# Nanobody designs against D,D-heptose 1,7-bisphosphate phosphatase

Target, the phosphatase from Rhizobiaceae: MNLHRVTSSKFETPQKVIFLDRDGTIIVDKNYLSRPEDVELEIGCVEGLTKFSKAGYLLIGVTNQSGVGRGFFGLADVDQCNNRVESLLSPHGIYVSAWYICPHRPEEDCNCRKPRSGLVEQAEAIVSIDYSRSFVIGDKDADVMLGRNCGMESILVLSGAGRLHLEWAREHGYMTAATLDDAADLILSSPGI

Starting nanobody (both chains are numbered sequentially): QVKLEESGGGLVQAGGSLRLSCAASGRTSGVFLMGWFRQTPGKERELVAAIFLRVGLTHYADSVKGRFTISRDNAKSTVYLQMNSLKPEDTAVYYCAAVDSYSPGFYWGPGTQVTVSS

Modelled complex:
Amino acid sequence: MNLHRVTSSKFETPQKVIFLDRDGTIIVDKNYLSRPEDVELEIGCVEGLTKFSKAGYLLIGVTNQSGVGRGFFGLADVDQCNNRVESLLSPHGIYVSAWYICPHRPEEDCNCRKPRSGLVEQAEAIVSIDYSRSFVIGDKDADVMLGRNCGMESILVLSGAGRLHLEWAREHGYMTAATLDDAADLILSSPGI
Amino acid sequence: QVKLEESGGGLVQAGGSLRLSCAASGRTSGVFLMGWFRQTPGKERELVAAIFLRVGLTHYADSVKGRFTISRDNAKSTVYLQMNSLKPEDTAVYYCAAVDSYSPGFYWGPGTQVTVSS
Repeated sequence: MNLHRVTSSKFETPQKVIFLDRDGTIIVDKNYLSRPEDVELEIGCVEGLTKFSKAGYLLIGVTNQSGVGRGFFGLADVDQCNNRVESLLSPHGIYVSAWYICPHRPEEDCNCRKPRSGLVEQAEAIVSIDYSRSFVIGDKDADVMLGRNCGMESILVLSGAGRLHLEWAREHGYMTAATLDDAADLILSSPGI
Repeated sequence: QVKLEESGGGLVQAGGSLRLSCAASGRTSGVFLMGWFRQTPGKERELVAAIFLRVGLTHYADSVKGRFTISRDNAKSTVYLQMNSLKPEDTAVYYCAAVDSYSPGFYWGPGTQVTVSS
């Protein structure tokens, strides 16, 4: 495999980014989802992502897909499901600009499985990120910790697995929101945003 | 795995135009960014233009702004570089590049020569 890192310019202006988990955040968590026809948008997803898009945020998906490393499905299945997500969002004028995916089992000890920073590092190789105005939003403690590990604020959404992490988030003072729509309201209500 | 194939290079007089094409094949559904780099002998590859395939966001090197336009045809998994008002300084090997969701770095095409004569 002959992959080269680029030493030339990336997008010069730092971007405000929302890093989004997929399962339980953008779409209903279906446990090892592998078929595009099973993709279903979460409540509040369209409303929240519309607000972020109108406010000039770049939307980037970051997802752990251990089903690939476990042999339950292949990379083509992940691509097809993500394309279905895009087809459900595009009629609303919403586009996820990039998907970064960890295909590994937890036991493989890779650098890209959230909360490790590898997926955000891959995004930064392409786009300059304004970390102080960027967020990680997801339904698991791994999503909240990804933001902390990369110097970004995080919001735990209570869809998907989020309620399992709610007490933990409150004990540590991490931000929570019932849905992506509520998360957008929290982020966008700040005067300096 | 993604394979890239460029076409449209050649010899052109200064002030003329060329259109480069890059067709992607293989597992293209995971590709979200494509673009063009160029290289002259003894120098590093430099970014010319790039496009995020879904959102259509583009980026251009300062040296080509207003003269070059990147576009895409997602149904054909193809991107184009329209090069107008060509200058001798644009002479280079032009490489198509792509980024997918799984691997750090770029996939590269074999390159196509563009030669602009004065």

All structures here are computed, and each effect on binding is estimated from the modelled interface rather than measured.

1. Phe32→His + Val55→Ile. In the starting nanobody, the first reference, Phe32 (CDR1) lies against target Ala98 and Tyr100, and Val55 (CDR2) against target Tyr95 and Ser97. The design ranks higher and becomes the reference. Both new residues keep these partners, while binder Pro104 gains target Gln122 and binder Glu44 loses its hydrogen bond to target Thr7. A better fit is plausible, but neither substitution can be credited alone.

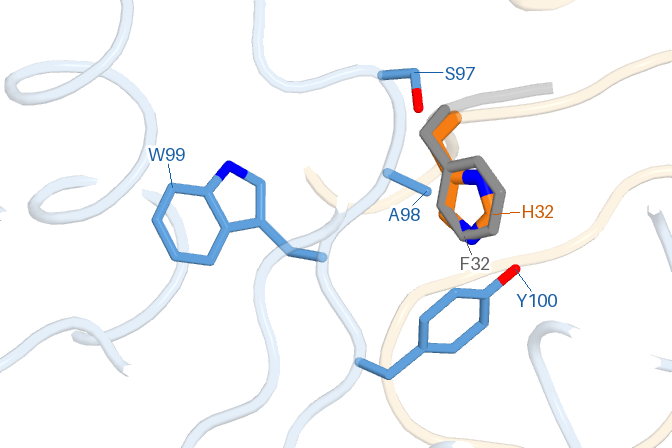
Phe32→His beside target Ala98 and Tyr100, with the old side chain gray, the new one orange and target residues blue. The close-ups each come from a single predicted structure, whose polar contacts are dashed; the text follows the consensus of the predictions, so the two can differ.

2. Leu57→Gly + Ser103→Ile. Leu57 (CDR2) rests on target Phe11, and Ser103 (CDR3) grazes target Gln122. Predicted binding is weaker, and the reference stands. Neither new residue holds a steady contact. Glycine probably forfeits useful nonpolar surface, with no return from the isoleucine.

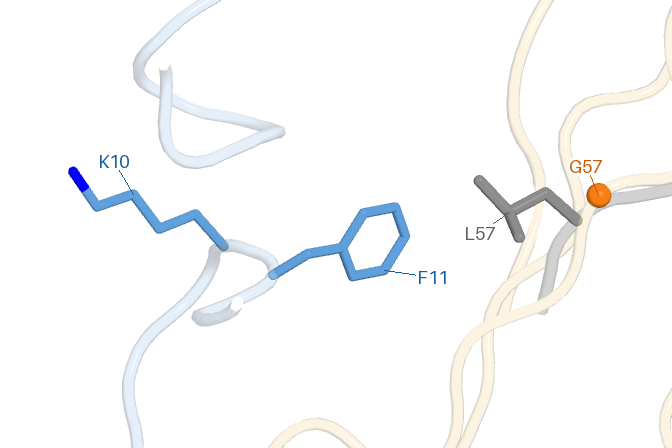
Leu57→Gly near target Lys10 and Phe11.

3. His59→Arg + Phe106→Leu. His59 (CDR2) meets target Phe11, and Phe106 (CDR3) meets target Val6. The pair is predicted to be deleterious and is dropped. Both contacts survive, but the nanobody shifts, binder Phe52 leaves target Phe11, and binder Asp62 nears target Glu12. Lost packing and repulsion between the acids may contribute.

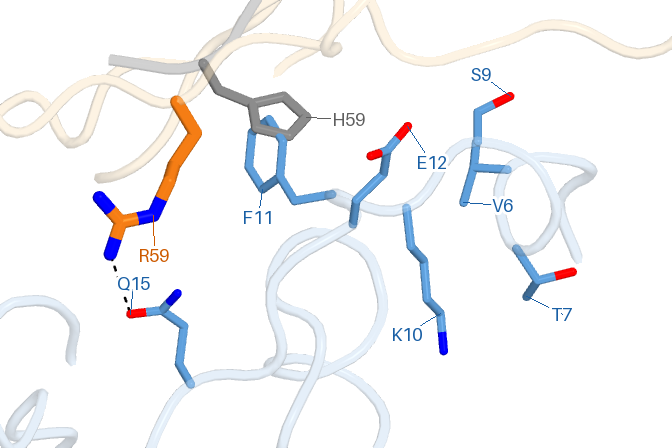
His59→Arg near target Phe11 and Glu12.

4. Arg27→Thr + Tyr102→Met. Arg27 (CDR1) touches target Leu75 and forms a salt bridge with Asp79. Tyr102 (CDR3) nestles among target Leu75, Asp79 and Ile101, hydrogen-bonding to Asp79 and the Leu75 backbone. Predicted affinity falls sharply, so the reference stays. No reliable placement emerges, perhaps because both substitutions remove polar anchors on the same target helix.

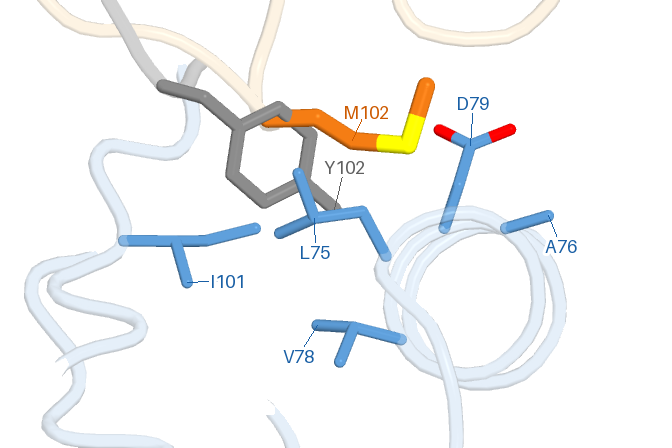
Tyr102→Met near target Leu75, Asp79 and Ile101.

5. Arg54→Gly + Leu57→Arg. Within CDR2, Arg54 leans on target Glu86 and Leu57 on target Phe11. The design ranks far lower and is discarded. Its binding position is uncertain. Glycine may loosen the loop while arginine brings charge to a nonpolar contact, but the effects cannot be separated.

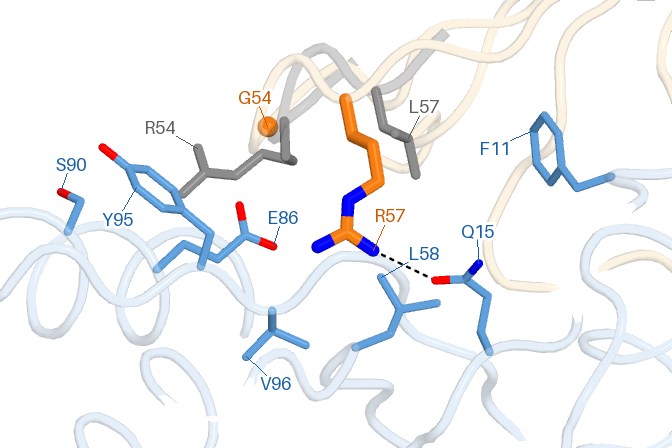
Arg54→Gly + Leu57→Arg near target Phe11, Glu86 and Tyr95.

6. Leu33→Phe + Pro104→Ile. Leu33 (CDR1) contacts target Ile126, and Pro104 (CDR3) contacts target Gln122 on the same helix. The result is a predicted loss, and the reference is retained. Both partners remain and binder Tyr107 gains target Met1, so the contacts do not explain the decline.

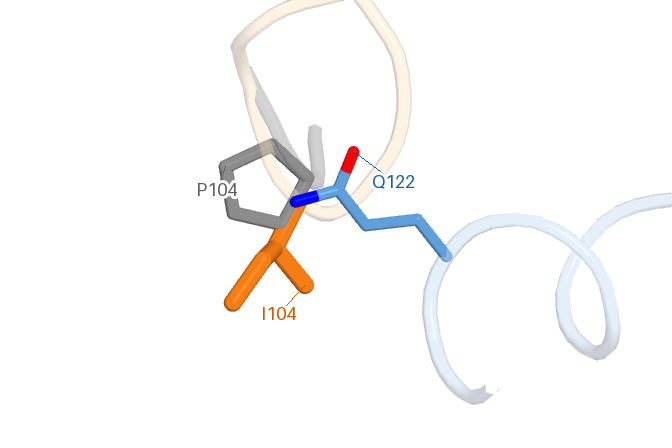
Pro104→Ile beside target Gln122.

7. Pro104→Thr. The proline against target Gln122 now changes alone. Predicted binding weakens, and proline stays. Threonine still reaches Gln122; binder Leu33 gains target Phe11, while binder Arg27 loses target Leu75. Proline's ring restricts the backbone and may hold CDR3 in shape, which would also fit design 6.

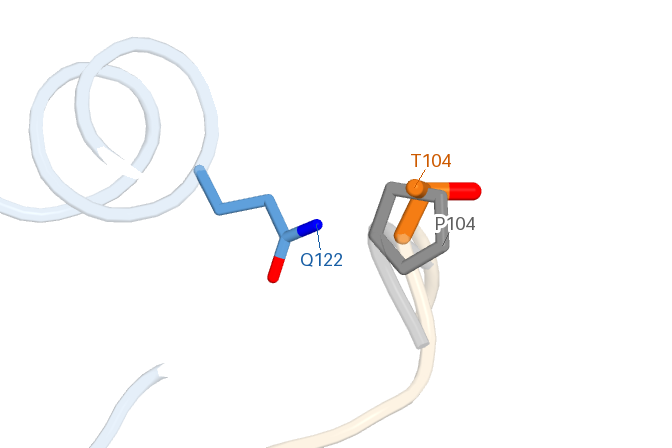
Pro104→Thr beside target Gln122.

8. Leu33→Phe + Phe52→Trp. Leu33 touches target Ile126, and Phe52 (CDR2) spans target Phe11, Ser97, Ile126 and Val127. Predicted affinity rises, making this the reference. Phe33 keeps Ile126, and Trp52 keeps all but Val127. Binder His59 gains a hydrogen bond to the target Lys10 backbone, although binder Asp62 approaches target Glu12. The larger aromatics probably cover this mostly hydrophobic patch more fully; their individual shares are unknown.

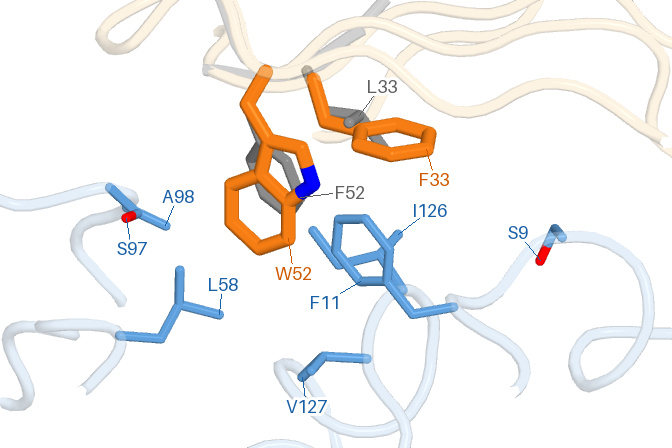
Leu33→Phe + Phe52→Trp near target Phe11, Ser97, Ile126 and Val127.

9. His32→Tyr + Phe106→Trp. His32 sits against target Ala98 and Tyr100, and Phe106 now rests on target Ile126. A large predicted loss leaves the reference in place. The complex cannot be modelled with confidence. Both rings grow, so crowding at either site is possible.

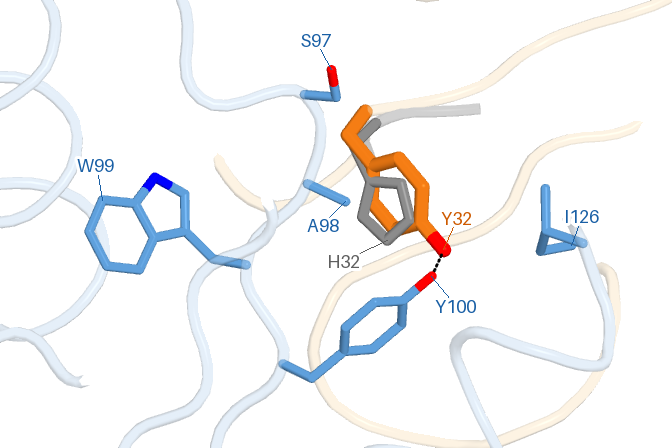
His32→Tyr near target Ala98 and Tyr100.

10. Arg54→Asn + Ile55→Phe. Arg54 only brushes target Glu86, Val96, Ser97 and Trp99, while Ile55 lies on target Tyr95 and Ser97. The pair is predicted to be neutral and is not adopted. Asn54 hydrogen-bonds to the backbone of target Val96 and Ser97, and Phe55 keeps the isoleucine's partners. The new bonds may merely repay the cost of displacing water, or the substitutions may offset each other.

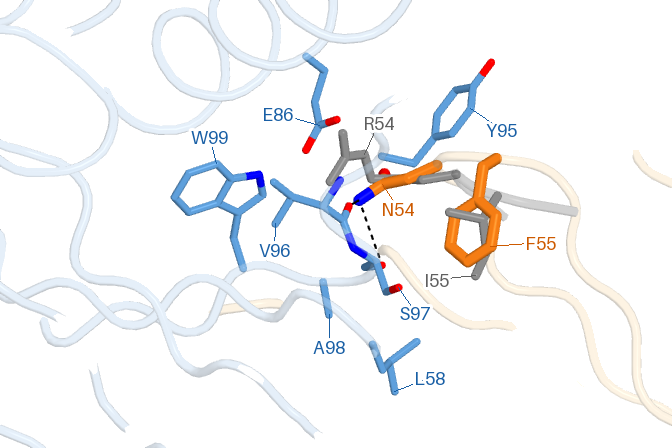
Arg54→Asn + Ile55→Phe near target Tyr95, Val96 and Ser97.

11. Gly30→Asp + Pro104→Met. Gly30 (CDR1) skims target Asp79, and Pro104 skims target Gln122. Predicted binding is much weaker, and neither substitution is kept. No dependable arrangement is found. Placing an acid beside target Asp79 and removing the proline's constraint are both plausible causes.

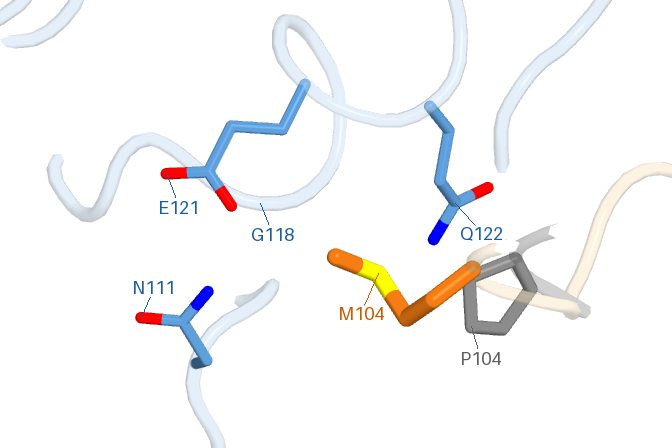
Pro104→Met near target Glu121 and Gln122.

12. Val99→Ser. Binder Val99 (CDR3) lightly touches target Tyr100 and Ile126. The design ranks lower, so valine remains. Serine retains only a faint contact with Ile126. Binder His32 gains a hydrogen bond to target Tyr100, but binder His59 loses its bond to target Lys10. Valine's nonpolar bulk may support the surrounding loops.

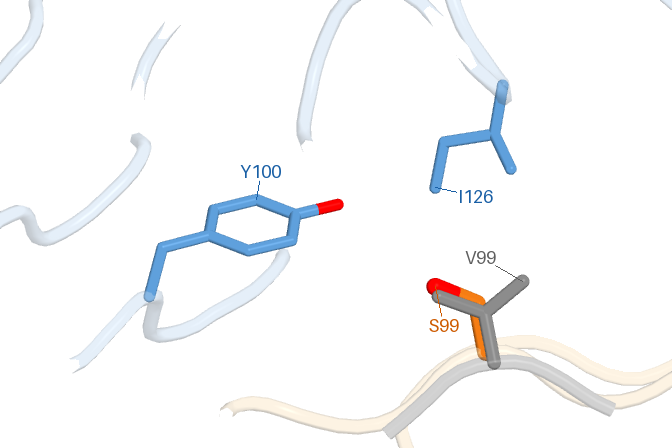
Val99→Ser near target Tyr100 and Ile126.

13. Arg54→Leu. Arg54 has only glancing contacts with target Glu86, Val96, Ser97 and Trp99. This substitution is predicted to be beneficial and gives the new reference. The nanobody shifts, and leucine settles against Glu86 and Ser97. Arginine had no salt bridge here despite the nearby acid, so a compact nonpolar side chain probably fits at lower cost.

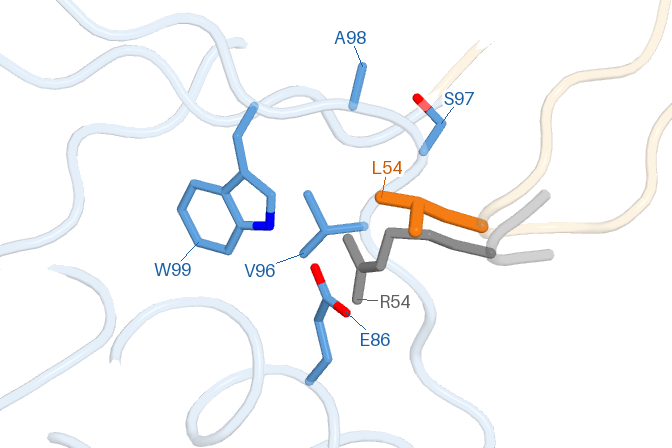
Arg54→Leu near target Glu86 and Ser97.

14. Trp52→Phe + Ile55→Leu. Trp52 covers target Phe11 and Ile126, and Ile55 covers target Tyr95 and Ser97. Predicted affinity falls, and the reference holds. These contacts persist and Phe52 adds target Val127, but binder Leu54 loses target Glu86 and binder Phe106 loses Ile126. The decline fits a preference for tryptophan, though the leucine could also be responsible.

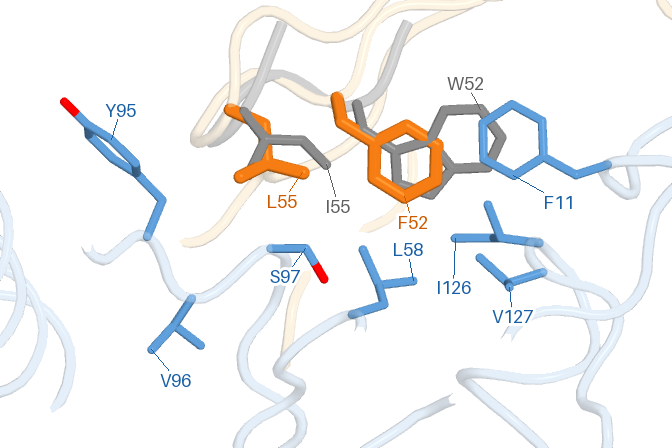
Trp52→Phe + Ile55→Leu near target Phe11, Tyr95, Ser97 and Ile126.

15. Gly30→Arg + Ser103→Asn. Gly30 is in marginal contact with target Asp79, as is Ser103 with target Gln122. The design ranks lower and is set aside. Arg30 lies along Asp79, hydrogen-bonds to target Asn83 and forms a salt bridge with target Glu86, while Asn103 still grazes Gln122. However, the nanobody moves, binder Ser29 loses packing against Asp79, and binder Leu54 leaves target Ser97. That disturbance may outweigh the new polar contacts.

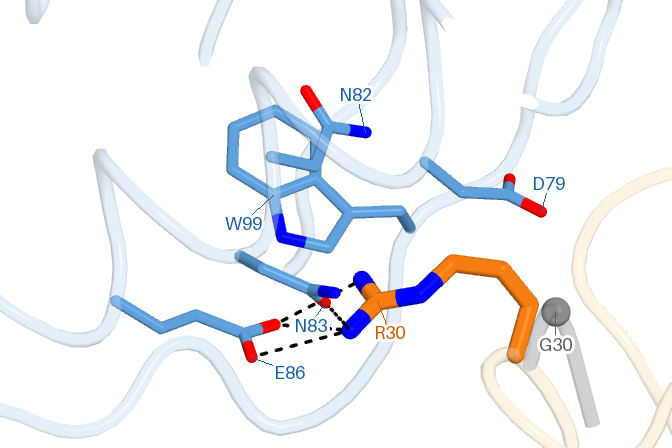
Gly30→Arg near target Asp79, Asn83 and Glu86.

16. Ile55→Thr + Tyr102→Arg. Ile55 adjoins target Tyr95 and Ser97; Tyr102 fits against target Leu75, Asp79 and Ile101, with hydrogen bonds to Leu75 and Asp79. Predicted affinity drops steeply, leaving the reference unchanged. The placement is unreliable, as in design 4, which also replaces Tyr102. Its ring and hydroxyl are probably important, though it never changes alone.

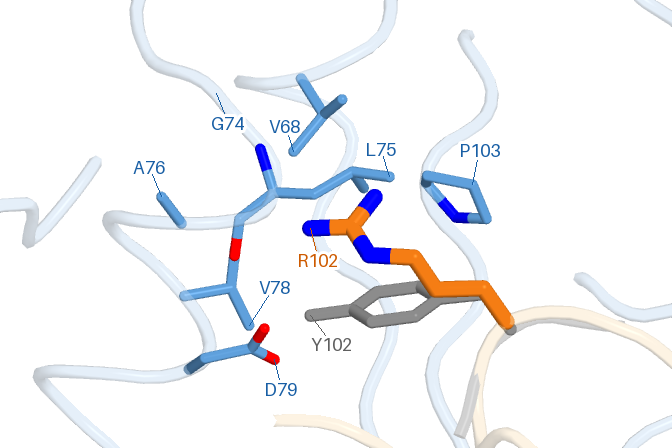
Tyr102→Arg, overlaid on the reference pose, near target Leu75 and Asp79.

17. Gly30→Ala. Gly30 just reaches target Asp79. Predicted binding is essentially unchanged, and glycine is kept. Alanine touches Asp79 just as lightly, with small gains and losses elsewhere. There seems to be room for a methyl group, but little to gain from it.

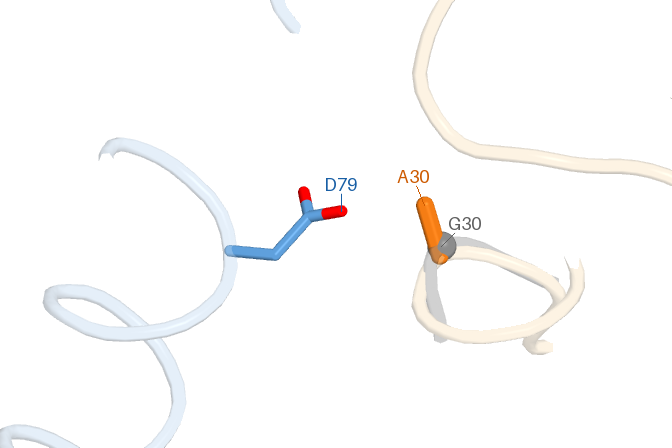
Gly30→Ala beside target Asp79.

18. Leu57→Val. Leu57 now lies against target Lys10. The design ranks about level with the reference and is not carried forward. Valine keeps the contact, suggesting that a shorter nonpolar side chain suffices.

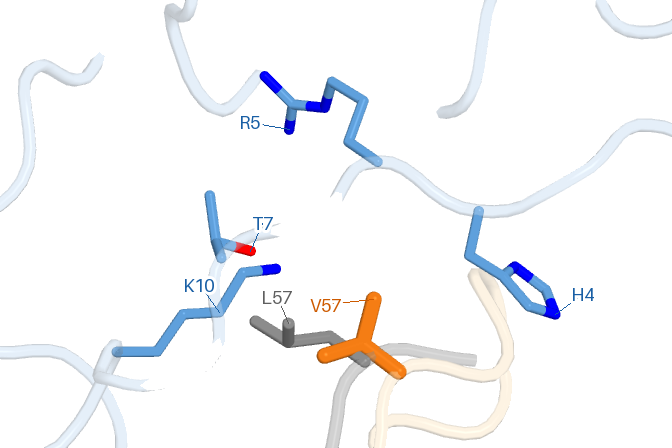
Leu57→Val near target Lys10.

Design 13 is the best overall. It carries Phe32→His + Leu33→Phe + Phe52→Trp + Arg54→Leu + Val55→Ile, with a confidently modelled interface and much stronger predicted binding than the start.

Final nanobody: QVKLEESGGGLVQAGGSLRLSCAASGRTSGVHFMGWFRQTPGKERELVAAIWLLIGLTHYADSVKGRFTISRDNAKSTVYLQMNSLKPEDTAVYYCAAVDSYSPGFYWGPGTQVTVSS

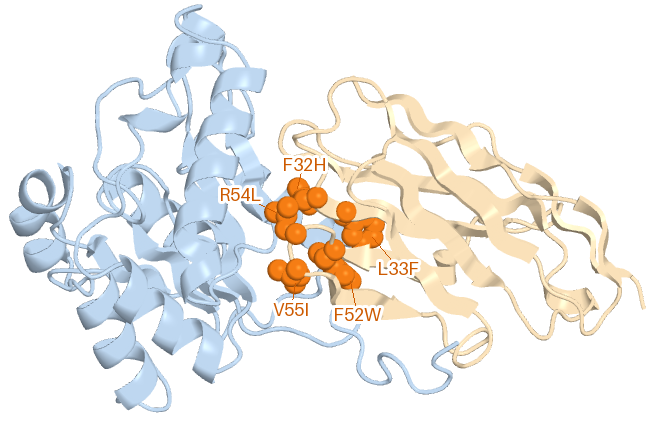
The final complex, with the target pale blue, the binder pale orange and side chains that differ from the start as orange spheres.

Against this target, the predictions favor aromatic cover for the hydrophobic patch: binder Trp52 over target Phe11 and Ile126, Phe33 and Phe106 on Ile126, and His59 on Phe11. In CDR2 they favor medium nonpolar side chains, with Leu54 against target Glu86 and Ser97, Ile55 against target Tyr95 and Ser97, and leucine or valine at binder position 57.

Polar contacts center on target Asp79, which accepts hydrogen bonds from binder Ser29 and Tyr102; that tyrosine and binder Arg27 also cover target Leu75. Along the target's Ala98–Ile101 strand, binder His32 lies against Ala98 and Tyr100, and binder Ser101, never varied, hydrogen-bonds to the backbone.

The predictions also favor keeping binder Val99, Pro104 and a small residue at position 30. They disfavor replacing Tyr102, adding charge at binder positions 30, 57 or 59, and enlarging the rings at 32 and 106 together, although these cautions rest on paired substitutions. An added salt bridge or hydrogen bond does not by itself ensure a predicted gain.